The target was a WYL domain-containing protein from Labilithrix luteola.

Target sequence: MVELARIRAAFVARFDYKDAMHADHQLFLDAIAQKRRLSVRFFSRKVNRELVLTCAPLDFGPLRGSSDGLDRYQFWNLEGKRKPLNVPVLEADIVKMTLLEETFDPAAIITWTFKPNAWHVKRDWAEFS

Starting minibinder sequence: MTKEEIKKHIQMSQDDSTDDIFFFQGRVYLPDGDSKELNLVYENGEVTVVESKNFTEEEIEEFKEVFKEMAEEYLKEEKEE

Modelled complex:
Amino acid sequence: MVELARIRAAFVARFDYKDAMHADHQLFLDAIAQKRRLSVRFFSRKVNRELVLTCAPLDFGPLRGSSDGLDRYQFWNLEGKRKPLNVPVLEADIVKMTLLEETFDPAAIITWTFKPNAWHVKRDWAEFS
Amino acid sequence: MTKEEIKKHIQMSQDDSTDDIFFFQGRVYLPDGDSKELNLVYENGEVTVVESKNFTEEEIEEFKEVFKEMAEEYLKEEKEE
Repeated sequence: MVELARIRAAFVARFDYKDAMHADHQLFLDAIAQKRRLSVRFFSRKVNRELVLTCAPLDFGPLRGSSDGLDRYQFWNLEGKRKPLNVPVLEADIVKMTLLEETFDPAAIITWTFKPNAWHVKRDWAEFS
Repeated sequence: MTKEEIKKHIQMSQDDSTDDIFFFQGRVYLPDGDSKELNLVYENGEVTVVESKNFTEEEIEEFKEVFKEMAEEYLKEEKEE
């Protein structure tokens, strides 16, 4: 194996900014645009193991209230029975996202007071855009 | 506002990723001509205001109290499972 540190330094030097996007990032954007569900496998620090959730995509970007500045995928847990159902996961902790055929209704998810244009990712969700 | 009304304005989430300390984050948006925004963090029984816009000190304390109750209720139910 070629020295990992040398490979990383060369990679960083070629890209003038950090990109925390997952390999499945475009699939996540497609799910937002098409209002389709995802199956997401990720490492959960809460339970210290991988979990798989059926969810709706909400957003990708810095989490408000976090001082670390790291980008998170935000999911709505469609399997959950109690709040909170919003599940923010760091990009690095995502193992795999799979686009499902089933859809979701933003109006059934966004039941709190919503401020338009608060999303990092643009979408056409009518009054929930 | 009543506590029930306040709860409807709080979107709570629990960070489930890289932190060794699990905590709740609360986001509040109130509709008005000059939007009110509040970002709260619950950790170890304490609520910290990370960011606020157009909230009075009294309103902030009311929202902090309700948010703390929401977080603590969740933790109680989680332990009972």

All structures and binding changes described here were computed, and none was checked by experiment.

The first design carried D16P. The binder's loop residue Asp16 had hydrogen-bonded to target Ser44 and, backbone to backbone, to Arg45. Following D16P, predicted binding was about unchanged, and the starting design remained the parent sequence. The variant could not be placed reliably on the target, so contacts offered no explanation.

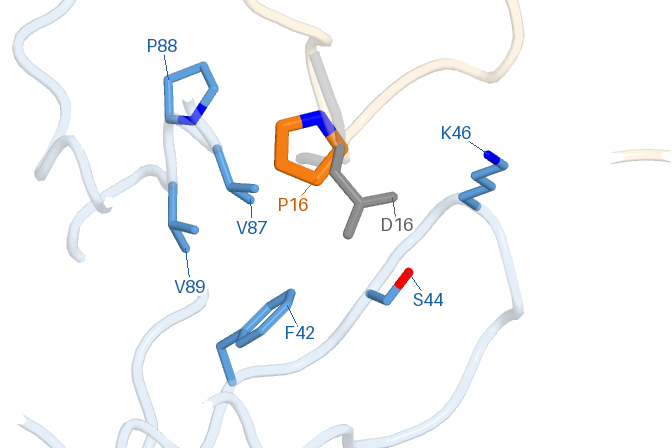
Binder mutation D16P, with the old side chain in gray, the new one in orange, and target Phe42, Ser44, Lys46, Val87, Pro88 and Val89 in blue. In every panel, a dashed line is a polar contact in that particular model; the text goes by what most predictions agree on, which may be fewer bonds.

S35Y changed a serine in the binder's third strand that had no consistent contact with the target. The computed change in binding was negligible, and the mutation was not kept. The position of this variant on the target was also uncertain.

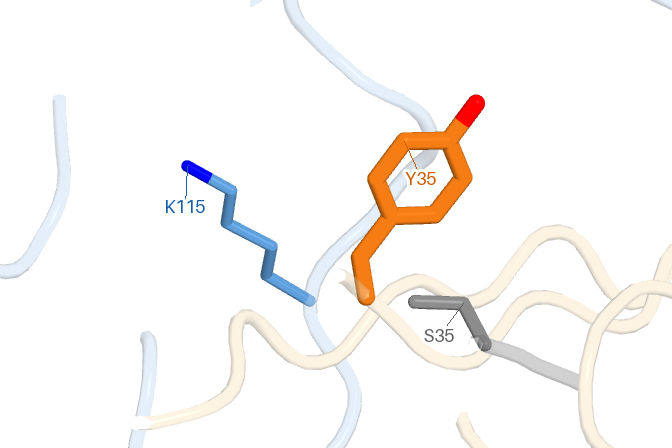
Binder mutation S35Y, shown with target Lys115.

F22N replaced a phenylalanine in the binder's second strand that only grazed target Lys46. According to the prediction, F22N made the binder worse at holding the target, and Phe22 stayed. No dependable bound arrangement emerged. With so little direct contact to lose, the ring may have mattered for the binder's own structure.

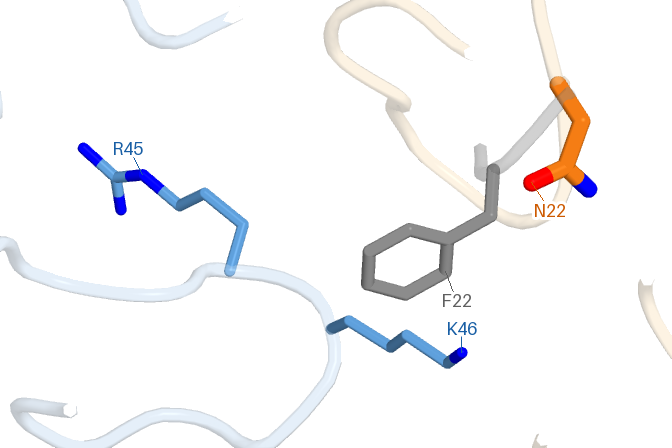
The F22N variant superimposed on the bound parent, with target Arg45 and Lys46.

Q14E put a negative charge on the binder's first strand, where Gln14 had hydrogen-bonded to target Lys46. After this mutation, the modelled complex bound about as well as before, so the parent sequence stood. Glu14 formed a salt bridge with Lys46, and binder Ser17 switched its hydrogen bond from the target's Leu90 backbone to Arg72. One polar interaction apparently substituted for another.

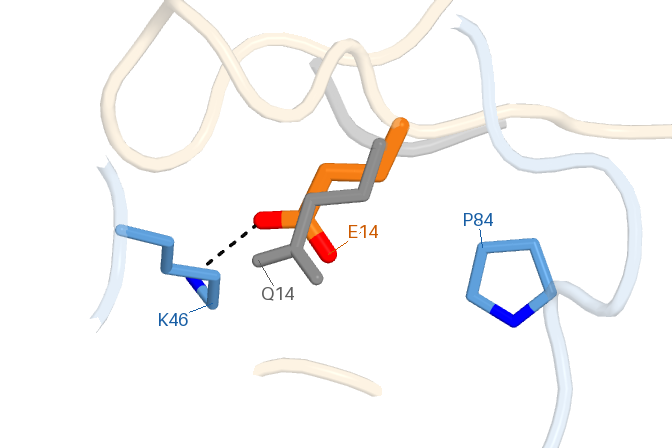
Close-up of Q14E with target Lys46 and Pro84.

D19P altered a binder loop aspartate that had made only glancing contact with target Arg45. The predicted change was a large increase in binding, and this design became the parent sequence. Pro19 rested against target Lys46, binder Ser17 exchanged its bond to the Leu90 backbone for one to Arg72, and binder Asp16 came near the like-charged target Asp93. Proline restricts backbone rotation, so it plausibly held the loop in a shape suited to the site.

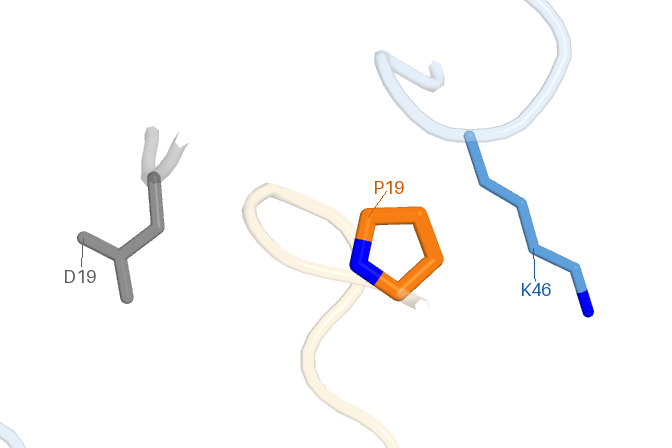
D19P and target Lys46, with the earlier binder superimposed on the variant's bound position.

Q14M returned to binder Gln14, which now hydrogen-bonded to target Lys46 and paired with the backbone of Asn86. The prediction had Q14M holding the target less well than the parent sequence, and it was dropped. Met14 preserved the backbone pairing but lost Lys46. Binder His9 also left target Thr113 and Phe114, and Asp16 lost a backbone bond to Lys46. Since glutamate had been tolerated, the position seemed to prefer a polar partner for the lysine.

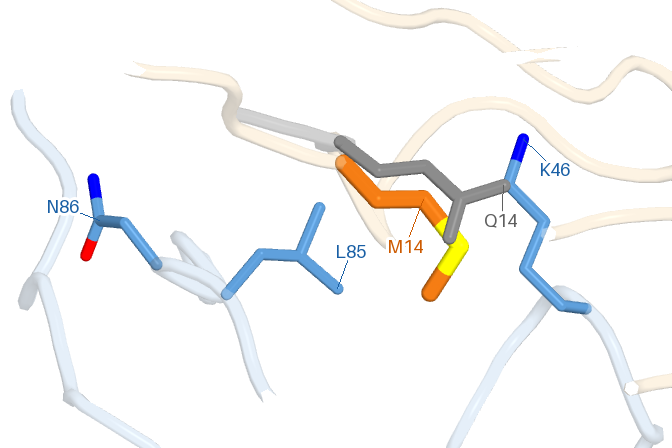
Binder mutation Q14M, shown with target Lys46, Leu85 and Asn86.

E73Q removed a charge from the binder's second helix, where Glu73 had just brushed target Lys83. Following E73Q, computed binding stayed much the same, and the mutation was set aside. Gln73 made no lasting contact, and binder Arg27 lost touch with target Ala118. Neither contact appeared to contribute much.

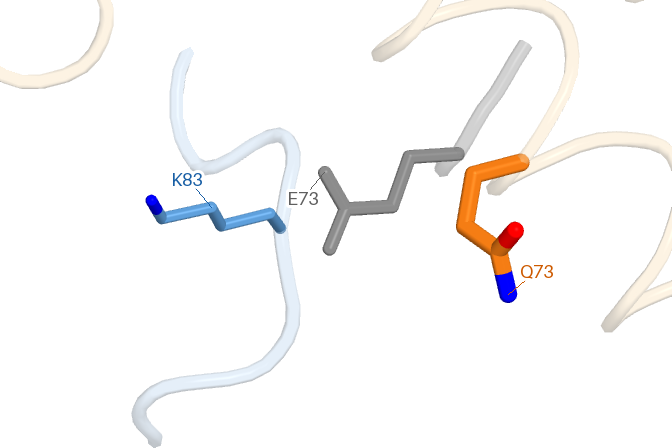
Close-up of E73Q with target Lys83.

D15P replaced a binder loop aspartate that lay against target Leu63 and formed a salt bridge with Arg72. The predicted effect on binding was an increase, and D15P joined D19P in the parent sequence. Pro15 sat against target Pro88. Binder Met12, Asp16 and Arg27 gained contacts with target Leu85, Phe42 and Lys115, respectively, while His9 lost Thr113 and Phe114, and Arg27 lost Ala118. A stiffer loop and new nonpolar contact probably outweighed the missing salt bridge.

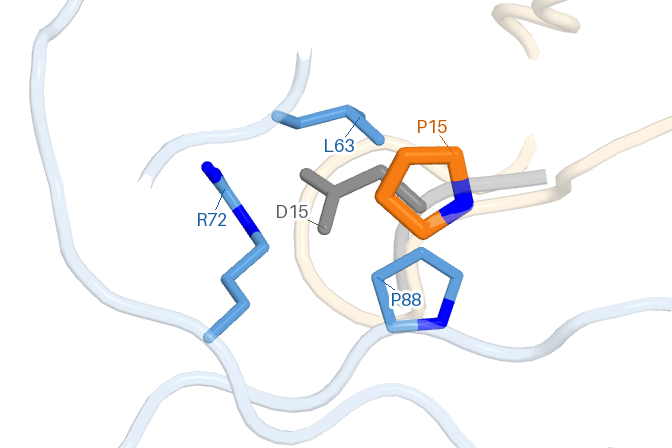
The site of D15P, with target Leu63, Arg72 and Pro88.

E78W introduced a bulky aromatic into the binder's second helix, where Glu78 had formed salt bridges with target Lys46 and Arg82. According to the prediction, it weakened the binder's hold, and Glu78 was retained. Trp78 leaned on Lys46 but could replace neither salt bridge, suggesting that this basic patch was better served by charge than by bulk.

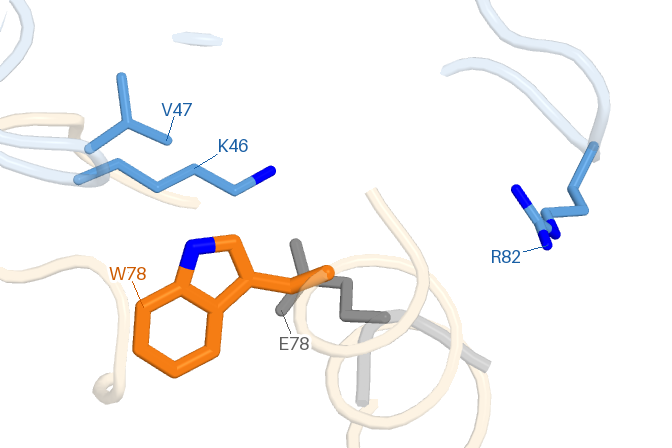
Binder mutation E78W, shown with target Lys46, Val47 and Arg82.

E81A shortened the binder's C-terminal residue, another salt-bridge partner of target Arg82. With E81A, the complex showed essentially unchanged predicted binding, and the parent sequence was kept. Ala81 had no stable target contact, and binder Met12 lost its contact with target Leu85. A salt bridge at a mobile chain end may have been worth little, particularly with Glu78 already engaging the same arginine.

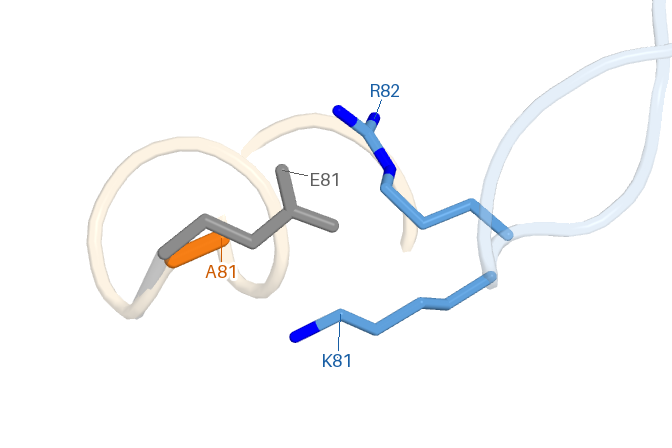
Close-up of binder mutation E81A with target Lys81 and Arg82.

F22K placed a positive charge at binder Phe22, which in this parent sequence lightly touched target Leu85. The computed result was a large decrease in binding, and the mutation was discarded. The variant had no reliable placement on the target. Both polar replacements had now fared poorly, consistent with a hydrophobic ring supporting the binder's fold beside the loop.

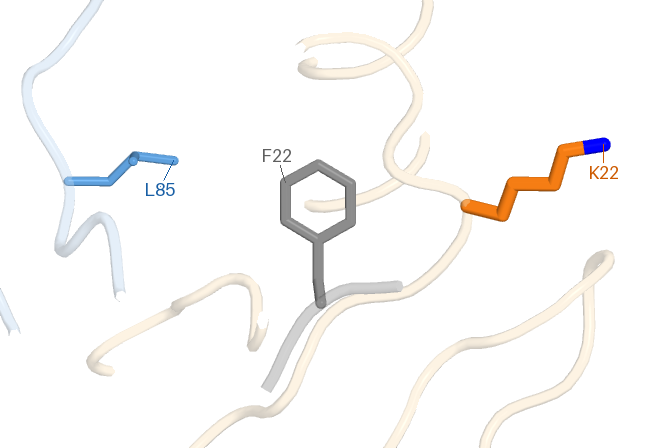
The F22K variant overlaid on the bound parent, with target Leu85.

P19E exchanged the binder proline lying against target Lys46 for an acidic residue. Following P19E, the modelled complex showed severely impaired binding, so Pro19 stayed. The bound geometry was too uncertain to assign contacts. Any attraction between glutamate and the lysine apparently could not make up for losing the proline.

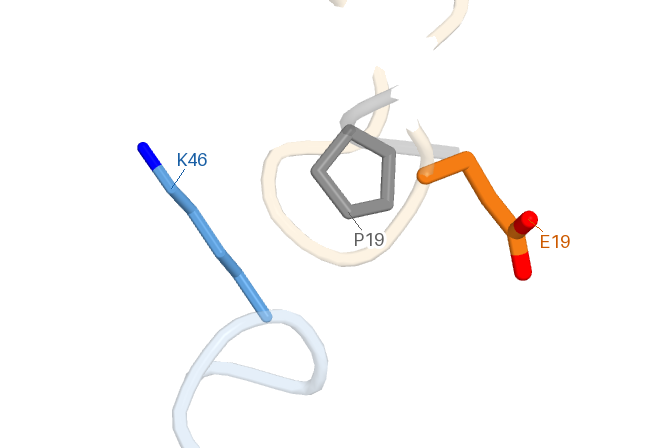
P19E and target Lys46, with the variant placed in the parent's bound position.

P19A put a small, neutral side chain at the same binder position, again removing the ring that met target Lys46. The predicted change was a large loss of binding, and the parent sequence stood. This design also lacked a trustworthy bound structure. Aspartate, glutamate and alanine had all done far worse than proline, which pointed to its ring and backbone constraint, rather than simple removal of a negative charge, as the source of the earlier gain.

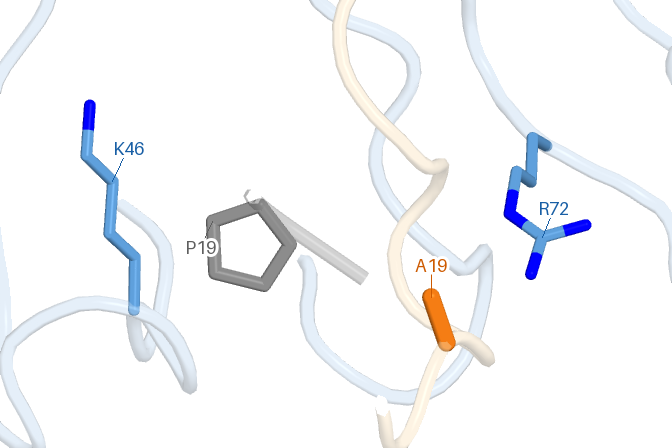
The P19A variant superimposed on the bound parent, with target Lys46 and Arg72.

E77R reversed a charge in the binder's second helix, where Glu77 had only skimmed target Arg82. By the prediction, E77R left the binder no better or worse at holding the target, and it was not adopted. Arg77 made equally marginal contact, and was probably too peripheral for its charge to matter.

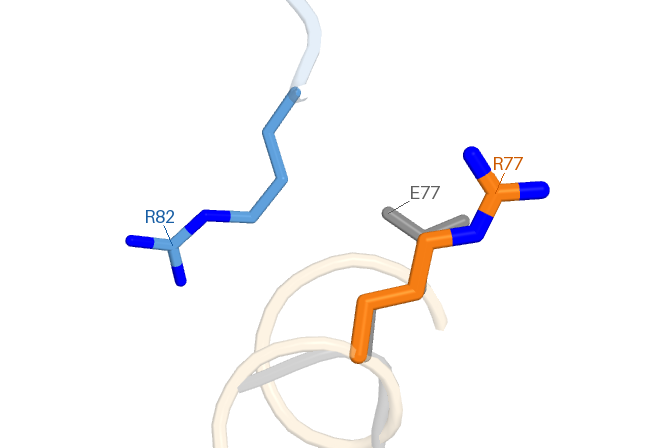
The site of E77R, with target Arg82.

D16L made a well-connected binder loop residue hydrophobic. Asp16 had contacted target Phe42, hydrogen-bonded to Ser44 and the Arg45 backbone, and paired with the Pro88 backbone, though it lay near the like-charged Asp93. Following D16L, predicted binding fell sharply, and Asp16 was kept. The binder shifted, leaving Leu16 against target Val87, while Met12 lost target Leu85 and Ser17 lost Arg72 and Leu90. The polar network seemed worth more than relief from repulsion. D16P had been neutral, but in the starting sequence, where a less organized loop may have had less to lose.

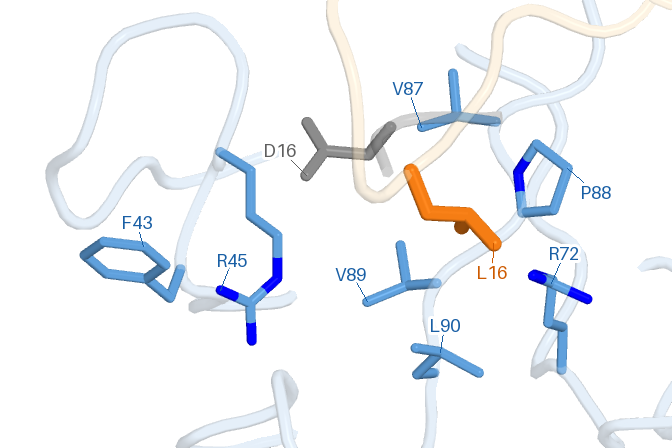
Binder mutation D16L, shown with target Phe43, Arg45, Arg72 and Val87 through Leu90.

Q25Y enlarged a residue in the binder's second strand that rested on target Arg64. The computed change was an increase in binding, and this design became the parent sequence. Tyr25 kept the Arg64 contact. Binder His9 regained target Thr113 and Phe114, and Val41 reached target Gly65, while Arg27 lost Lys115. An aromatic ring offers arginine a broad, favorable surface, which may have helped seat the surrounding interface.

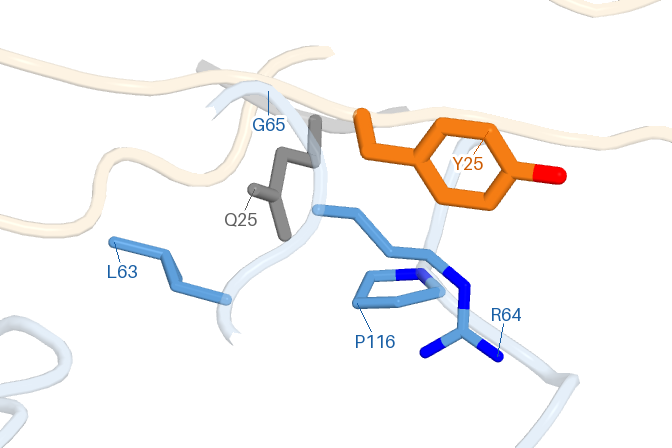
Close-up of Q25Y with target Leu63, Arg64, Gly65 and Pro116.

I21P added a proline to the binder loop at Ile21, which had no persistent target contact. According to the prediction, I21P made the binder far worse at holding the target, and it was rejected. The binder moved, bringing Pro21 to target Lys46, Tyr25 to Gly65, and Tyr29 to Phe114 and Lys115. However, binder Met12 and Asp16 lost their backbone bonds to target Asn86 and Lys46, and His9 lost Phe114. Proline here probably imposed a shape that pulled the backbone pairing out of alignment.

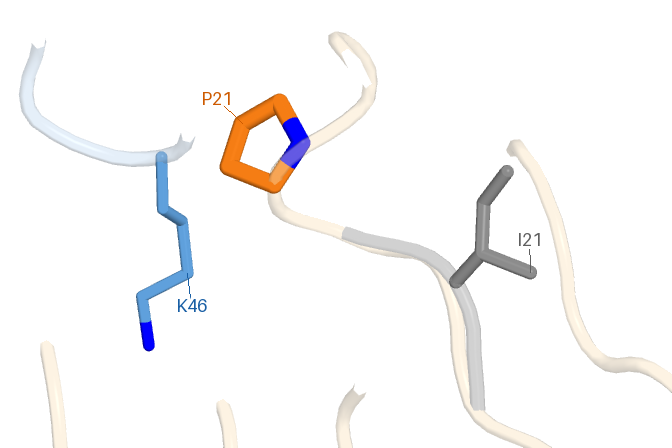
I21P and target Lys46, with the parent overlaid on the variant's bound position.

T18E added an acid at binder Thr18, a loop residue without a regular partner on the target. After T18E, computed binding was about the same, and the parent sequence was retained. Glu18 lay near target Asp68, but the like charges seemed to cost little, perhaps because solvent screened them.

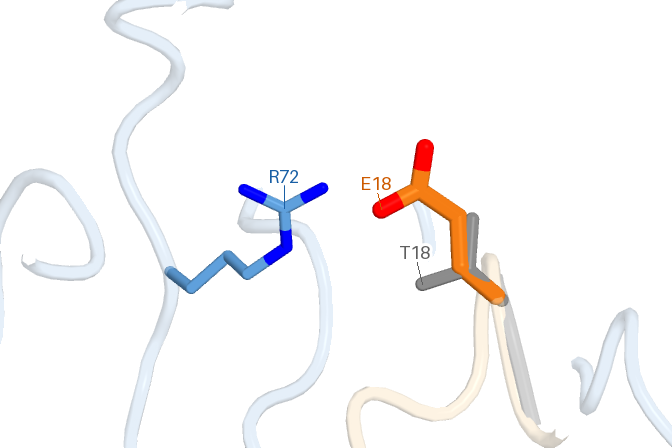
The site of T18E, with target Arg72.

The best design overall combined D15P, D19P and Q25Y. It was predicted to bind far better than the starting design, with a confidently modelled interface.

Final sequence: MTKEEIKKHIQMSQPDSTPDIFFFYGRVYLPDGDSKELNLVYENGEVTVVESKNFTEEEIEEFKEVFKEMAEEYLKEEKEE

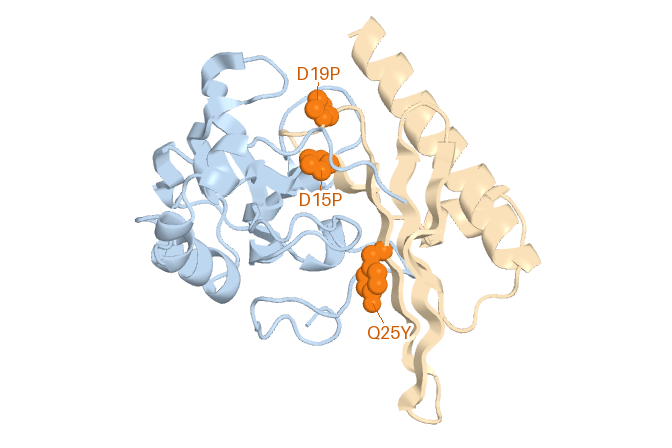
The whole final complex, with the target in pale blue, the binder in pale orange, and the side chains changed by D15P, D19P and Q25Y as orange spheres.

The predictions favored a binder whose loop was constrained at particular positions: Pro15 against target Leu63 and Pro88, and above all Pro19 against Lys46. Between them, small polar side chains suited the site, with Asp16 bonding to target Ser44 and the Arg45 backbone, and Ser17 to Arg72. Binder Met12 and Gln14 paired with the backbone of target Asn86. Position 14 did better with a polar residue, although its Lys46 contact was absent from the final model.

Beyond the loop, the predictions favored an aromatic at binder position 25 against target Arg64, an acid at 78 between Lys46 and Arg82, and phenylalanine at 22, probably for internal support. Binder His9, Phe24, Val28 and Phe55 gathered around target Phe114, though no mutation tested them. The changes to avoid were replacing Pro19, making position 22 polar, putting hydrophobic residues such as those tried at 14, 16 or 78 into the improved binder, and adding proline at 21. The mutations at peripheral positions 18, 35, 73, 77 and 81 offered no predicted advantage.